# Designing a minibinder for a YchJ-like protein

The target is a YchJ-like middle NTF2-like domain-containing protein from Alteromonadaceae, possibly just one domain of it. Its site spans a set of strands and the neighbouring helices and loops.

Target sequence: MQPNVLPCPCGKPLTFEQCCQLLLVGKQTAANAEALMRSRFSAYVVEDYAYILATYGPEQRQTLSHADLEQSAVGTKWLRLVVHGASHAGLNAKVEFSAYYQAEQQFFVMHETSDFISENGRWYYTTGLIHKDSGPYMQQRNDLCLCGSGKKYKKCCA

The starting binder, 66 residues long: MSFFSENDKHYEETIELIKEKVKNGELSKEEKKAWIIFTSPPTPLHEKKEQFEKLEKLLKEKLKKQ

In silico complex, binder last:
Amino acid sequence: MQPNVLPCPCGKPLTFEQCCQLLLVGKQTAANAEALMRSRFSAYVVEDYAYILATYGPEQRQTLSHADLEQSAVGTKWLRLVVHGASHAGLNAKVEFSAYYQAEQQFFVMHETSDFISENGRWYYTTGLIHKDSGPYMQQRNDLCLCGSGKKYKKCCA
Amino acid sequence: MSFFSENDKHYEETIELIKEKVKNGELSKEEKKAWIIFTSPPTPLHEKKEQFEKLEKLLKEKLKKQ
Repeated sequence: MQPNVLPCPCGKPLTFEQCCQLLLVGKQTAANAEALMRSRFSAYVVEDYAYILATYGPEQRQTLSHADLEQSAVGTKWLRLVVHGASHAGLNAKVEFSAYYQAEQQFFVMHETSDFISENGRWYYTTGLIHKDSGPYMQQRNDLCLCGSGKKYKKCCA
Repeated sequence: MSFFSENDKHYEETIELIKEKVKNGELSKEEKKAWIIFTSPPTPLHEKKEQFEKLEKLLKEKLKKQ
């Protein structure tokens, strides 16, 4: 369990305890698809695969196992989430985001639009397709460093 | 061009073909698992590429058996 003073991995200006942890431990449910997406990213960061599995839609949940999720995470460190937008239409929703990760000392960005459904008042993740600009990520000198220092890349890890 | 394919049109057409087969229940258990992993965030890009290539191969083999 992360200390209660750490910022939430999902990118909101709240501590983990005040934000996604409430969803992961079951004290709150996601109010919309964006909140669910943010909670799932946080769950990957803290390696809470039970939460990730439980928040998949029924078909995905019946097909994926806890072990599948653990294996997919091997060698990957998720660093940052940027949510670009969300749209809701009845019981369906889409969230567009960029997730940044490190693998084998290289950085990557996954730009994706994901689909969500609402069943019995709860949101579930179903599918997502990446955008073609996903791939190796070269940090720009003036961007905030992915390490989380709050400094520009050129003044931090460059 | 996308990370997964030689050109964007081929990638998009392949994705739409798979989506149609998912809708119609035409994927085997192995194909369905590959699709779910491919479409599950956050799965690292190299693994998504492996699953996409697996799907392409399996679909080509089905066409040969028709």

All structures and effects on binding here come from a prediction model, not from experiments. Each mutant is built on, and compared with, the best design so far, called the working design.

## W35F + L45M

Q: Binder W35 grazes target L129. L45, in the third helix, nestles among target F108, M110, I130, S134 and G135, and its backbone hydrogen-bonds to Y101. How do two hydrophobic replacements fare?

A: Predicted affinity falls, and the model cannot place the mutant reliably. Flexible methionine may fill this hydrophobic patch less well than branched leucine, though W35F could also contribute.

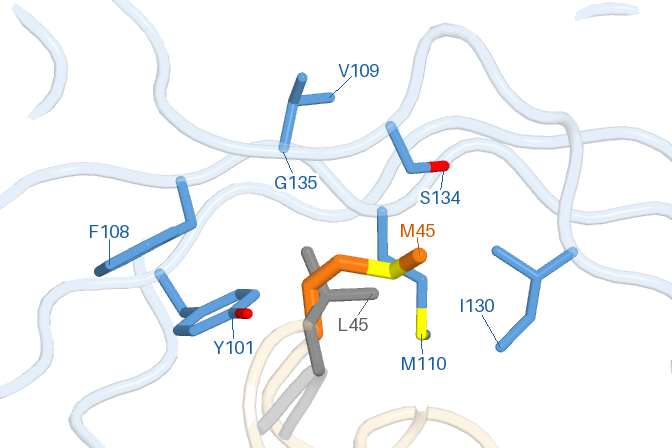
L45M beside target Y101, F108, M110 and I130, with the old side chain gray, the new one orange and target residues blue. In every panel, a dashed line is a polar contact in that particular model; some don't hold up in repeat predictions, and the text doesn't count them.

## T39H + L45A

Q: Binder T39 rests on target T127, and its backbone hydrogen-bonds to Y125 and G128. What happens when it becomes histidine and L45 shrinks to alanine?

A: The modelled interaction gets much weaker, with no dependable pose. Alanine probably leaves the leucine's patch underfilled, while histidine may crowd the close backbone approach.

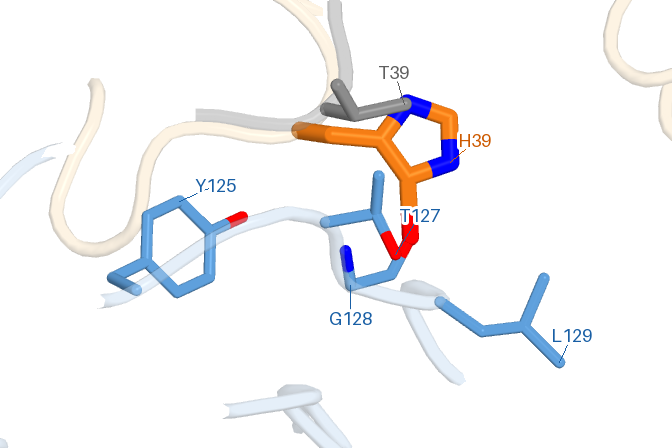
T39H with target Y125, T127, G128 and L129.

## F38K + P42I

Q: Binder F38 lies against target L129, and P42, in the loop after the second helix, meets target Y44 and W78. What do lysine and isoleucine do here?

A: The mutant scores below the working design, and its placement is uncertain. Lysine is a poor chemical match for leucine, and isoleucine may fit awkwardly against the rings. Either could be responsible.

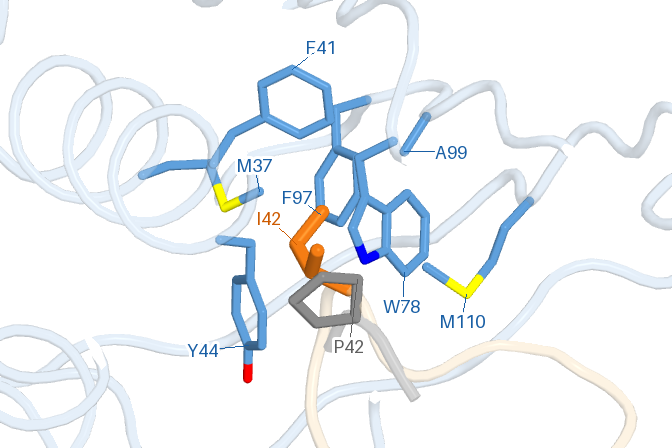
P42I near target Y44, W78 and F97.

## Y11M + F38D

Q: Binder Y11, in the first helix, only brushes target I130. What follows from replacing it with methionine and putting aspartate where F38 meets target L129?

A: Predicted affinity falls sharply, and no trustworthy pose emerges. Aspartate brings charge to a hydrophobic contact, and losing two aromatic rings may also loosen the binder's own packing.

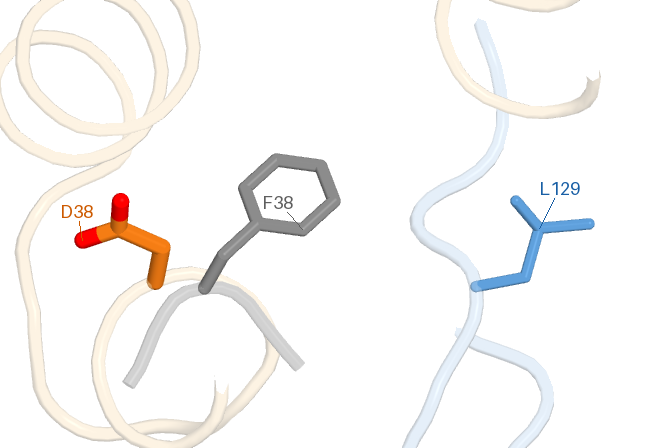
F38D beside target L129.

## P41D + P44Y

Q: Binder P41 contacts target F97, E112 and Y125, with a backbone hydrogen bond to Y44. Binder P44 sits against target S72, T76 and Y101. What if both prolines are replaced?

A: Predicted affinity is far lower, and the binding arrangement is unresolved. Aspartate may be repelled by target E112, and tyrosine may be too large for the second proline's place.

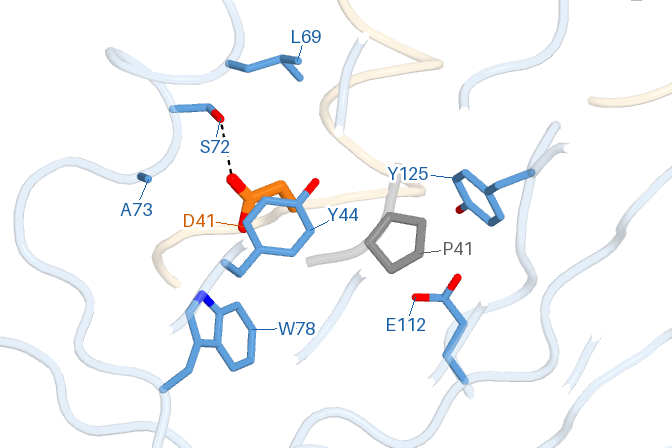
P41D with target Y44, E112 and Y125.

## D8W + T39L + P44H

Q: Binder D8 forms a salt bridge with target K132, T39 lies along the target strand at T127 and G128, and P44 touches target Y101. How do larger side chains at all three perform?

A: This mutant scores far below the working design and has no reliable pose. Tryptophan cannot keep the salt bridge, and the other substitutions may crowd close contacts. Their effects cannot be separated.

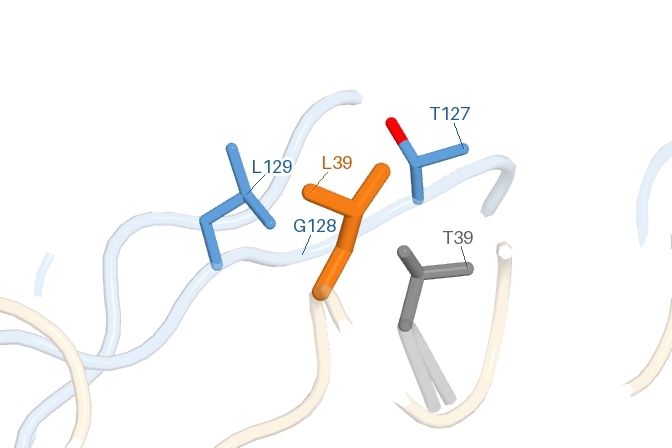
T39L near target T127, G128 and L129, with the mutant superimposed on the earlier design's pose.

## S2W + P42R

Q: Binder S2 has no consistent partner, while P42 leans on target Y44 and W78. What comes of tryptophan and arginine?

A: The modelled interaction gets weaker, leaving the pose in doubt. Arginine can stack on aromatic rings, but may be too long and polar for this spot. The tryptophan's role is unknown.

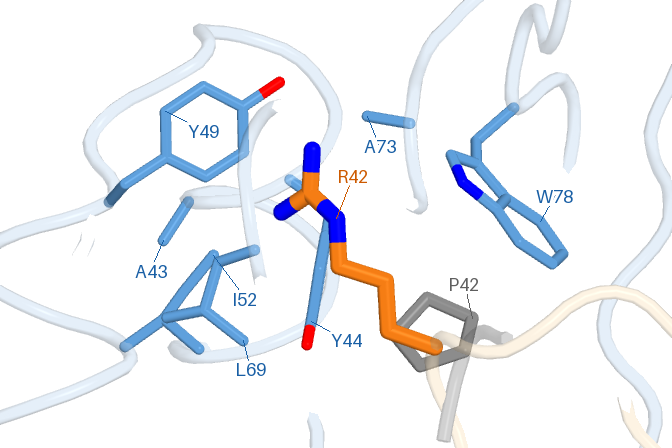
P42R near target Y44, I52 and W78, with the mutant overlaid on the earlier design's pose.

## K19Q + K32L

Q: Binder K19 skims target L129, and K32, in the second helix, pairs with target E59. What does removing both charges do?

A: Predicted affinity is about the same, and the working design stays. Q19 still skims target L129, while L32 hardly reaches E59. Binder E12 gains contact with target K132, and F38 loses its packing against target L129. The salt bridge appears dispensable in this combination.

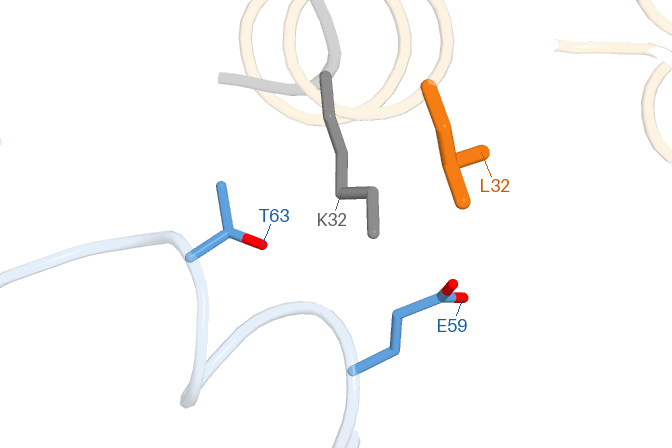
K32L with target E59 and T63.

## I36L + I37W + F38Q

Q: Binder I36 fits against target Q60, T63 and L64, I37 grazes target L64, and F38 meets target L129. How does reworking this stretch of helix turn out?

A: Predicted affinity is lower, and the model finds no convincing placement. Leucine alters the shape, tryptophan adds bulk and glutamine removes a ring, so any of them might disturb the helix's seating.

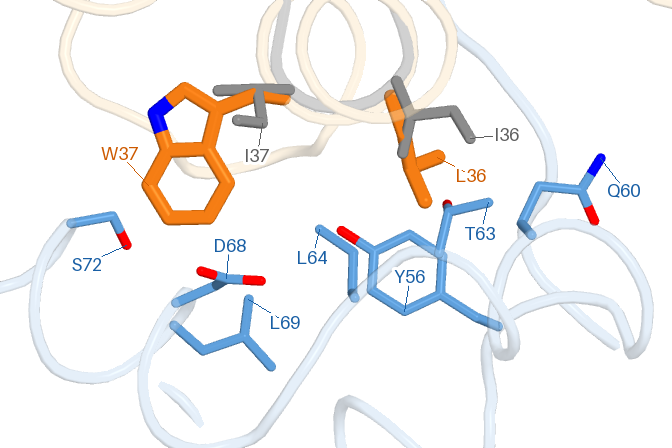
I36L and I37W near target Q60, T63 and L64.

## F3Y + P42V

Q: Binder F3 lightly touches target S134 and G135, and P42 contacts target Y44 and W78. What do tyrosine and valine bring?

A: Predicted affinity rises, and this becomes the working design. Y3 packs against target P136, while V42 keeps both aromatic partners. Binder P44 also reaches target W78, though D8 loses its packing with target K132. Aromatic rings stack well on proline, which may explain the gain, and valine is close to proline in size. Neither substitution is tested alone.

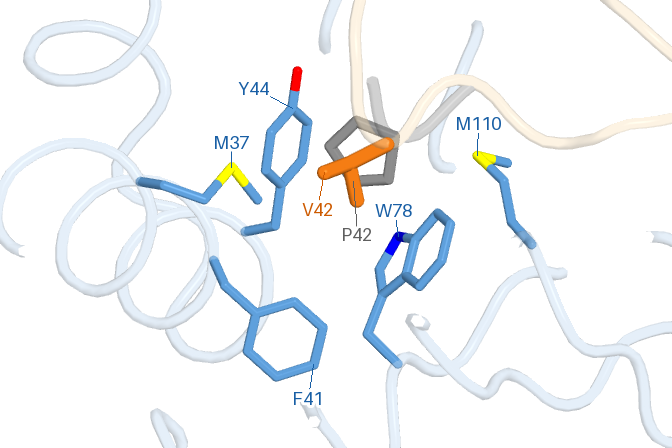
P42V with target F41, Y44 and W78.

## D8M + P41A

Q: Binder D8 now sits only loosely against target K132. P41 rests on target Y125 and bonds through its backbone to Y44. What changes with methionine and alanine?

A: The mutant scores level with the working design and is not kept. M8 packs against target K132. A41 keeps the proline's contacts and adds target M37 and a backbone hydrogen bond to Y125, but binder S40 stops packing against target Y56. Gains and losses may cancel.

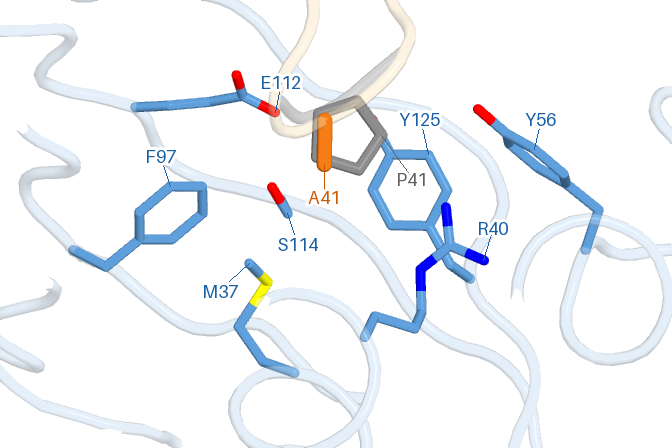
P41A with target M37, E112 and Y125.

## S40G + P41A

Q: Binder S40 touches and hydrogen-bonds to target Y56, next to where P41 meets target Y44 and Y125. What if both loop residues get smaller?

A: The modelled interaction gets stronger, and both substitutions are carried forward. G40 only brushes target Y56, E112 and Y125, while A41 contacts target M37 and Y125, bonding to the latter through its backbone. Binder P44 picks up target S72, while S2 and F38 lose packing with target K132 and L129, respectively.

Unlike proline, alanine has a backbone NH to donate. Since P41A brings no net gain alongside D8M, glycine's flexibility may be what lets the loop settle.

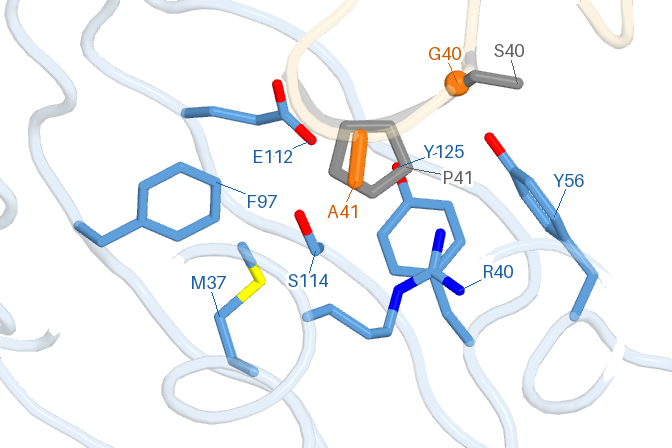
S40G and P41A with target M37, Y56, E112 and Y125.

## I37V + K48W

Q: Binder I37 is at the edge of target L64. K48, in the third helix, lies across target M110 and I130 and forms a salt bridge with E112. How do valine and tryptophan compare?

A: Predicted affinity falls steeply. V37 still grazes target L64, but W48 retains only target I130. The binder's N-terminal region gains contacts with target I130 and K132, yet D8 loses its salt bridge, and binder P44 and E47 lose target S72. Tryptophan probably cannot match lysine's slender stem and charged tip.

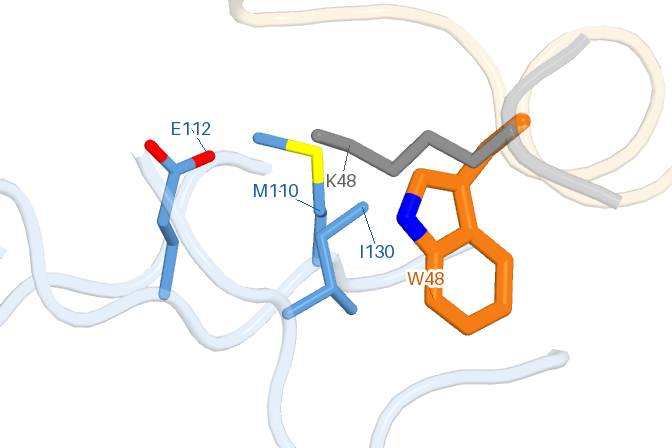
K48W with target M110, E112 and I130.

## W35I + K48W

Q: Binder W35 makes glancing contact with target T127 and L129, while K48 meets target M110, E112 and I130. What happens when isoleucine at 35 accompanies tryptophan at 48?

A: Predicted affinity is much lower, this time without a credible pose. Two large drops share K48W, making it the likely culprit, although W35I may add to the damage.

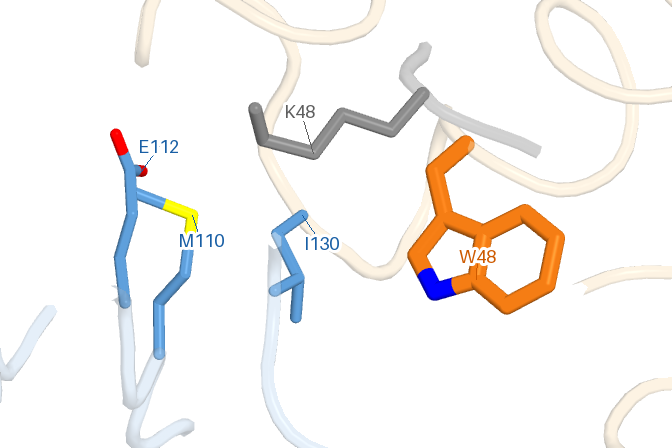
K48W beside target M110, E112 and I130.

## M1Q + E31A + V42P

Q: Binder M1 brushes target K132, E31 has no steady partner, and V42 contacts target Y44 and W78. What results from changing the first two and restoring the proline?

A: The mutant scores above the working design and replaces it. Q1 and A31 engage the target no more than their predecessors, while P42 adds target I52. Binder A41 gains backbone hydrogen bonds to target R40 and Y56, and K32 packs against target E59, though binder P44 loses target T76 and W78. Proline may usefully stiffen the loop now that positions 40 and 41 are flexible, but alanine could also help by stabilizing the second helix.

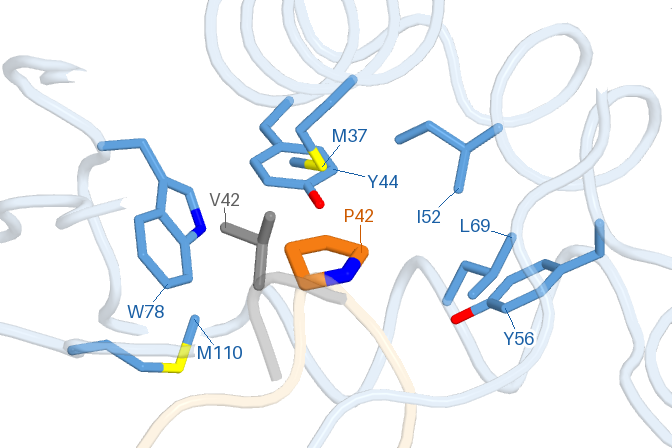
V42P with target Y44, I52 and W78.

## K32A + F38A

Q: Binder K32 packs and forms a salt bridge with target E59, while F38 now only grazes target G128 and L129. What does trimming both to alanine do?

A: The modelled interaction gets far weaker, and no pose is well supported. F38's faint contacts do not explain this. Because an earlier mutant tolerates losing K32, a role for the ring in supporting the binder's fold is plausible.

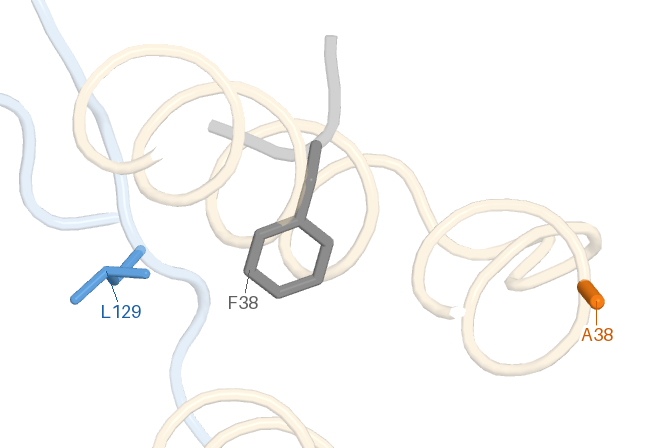
F38A near target L129, with the mutant aligned to the earlier design's pose.

## K32F + I36L

Q: Binder K32 pairs with target E59, and I36, a helical turn away, contacts target E59, Q60, T63 and L64. How do phenylalanine and leucine fare?

A: Predicted affinity falls heavily, with the placement uncertain. Both mutants carrying I36L lose ground, suggesting that isoleucine's shape matters, though a bulky ring beside target E59 may also hurt.

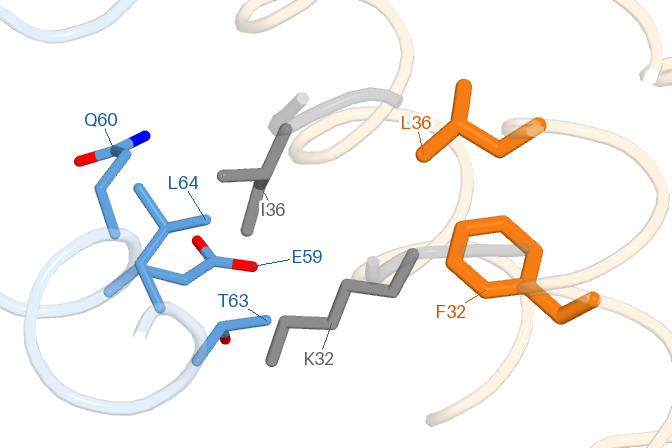
K32F and I36L near target E59, Q60, T63 and L64, with the mutant superimposed on the earlier design's pose.

## L45N + H46Y

Q: Binder L45 sits among target Y101, F108, M110 and I130, while H46 just reaches target Y101. What is the effect of asparagine and tyrosine?

A: The mutant scores far below the working design and cannot be positioned with confidence. Burying a polar amide in a hydrophobic patch is the likelier cause, although H46Y is not tested separately.

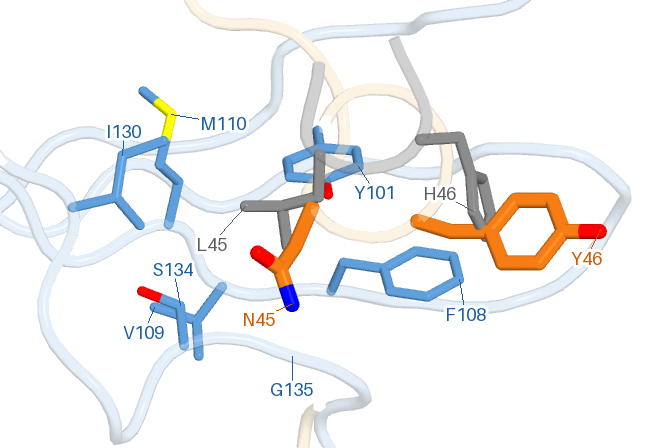
L45N with target Y101, F108, M110 and I130.

## The best design

The best design carries M1Q + F3Y + E31A + S40G + P41A. Its predicted affinity is far higher than the starting binder's, and its interface is modelled with confidence.

Final sequence: QSYFSENDKHYEETIELIKEKVKNGELSKEAKKAWIIFTGAPTPLHEKKEQFEKLEKLLKEKLKKQ

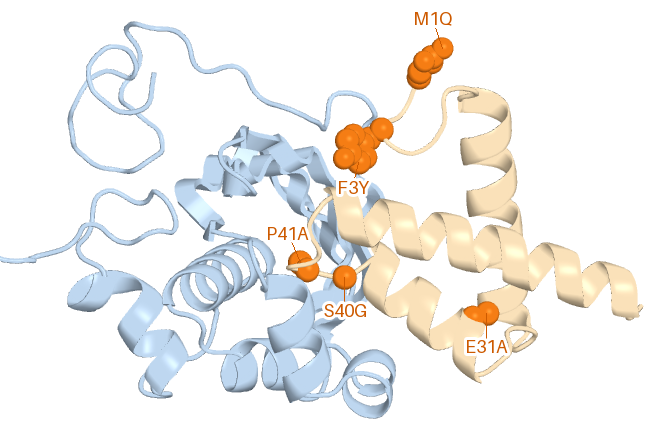
The whole final complex, with the target pale blue, the binder pale orange and side chains that differ from the start as orange spheres.

## What this target wants

The predictions favor leucine at binder position 45, against target F108, M110 and I130, with lysine at 48 lying over the latter two. They favor isoleucine at 36 against the target's Q60 to L64 stretch, and compact threonine at 39, whose backbone bonds to target Y125 and G128.

In the binder's loop, the preferred pattern is glycine and alanine at 40 and 41, followed by prolines at 42 and 44. Position 42 faces target Y44 and W78 and also accommodates valine. Tyrosine at binder position 3 adds packing against target P136.

The predictions argue against replacing L45 or F38, adding bulk at 39, 44 or 48, and placing charge at 41 or 42. Because substitutions always come in groups, these preferences remain inferences, best supported where several mutants agree.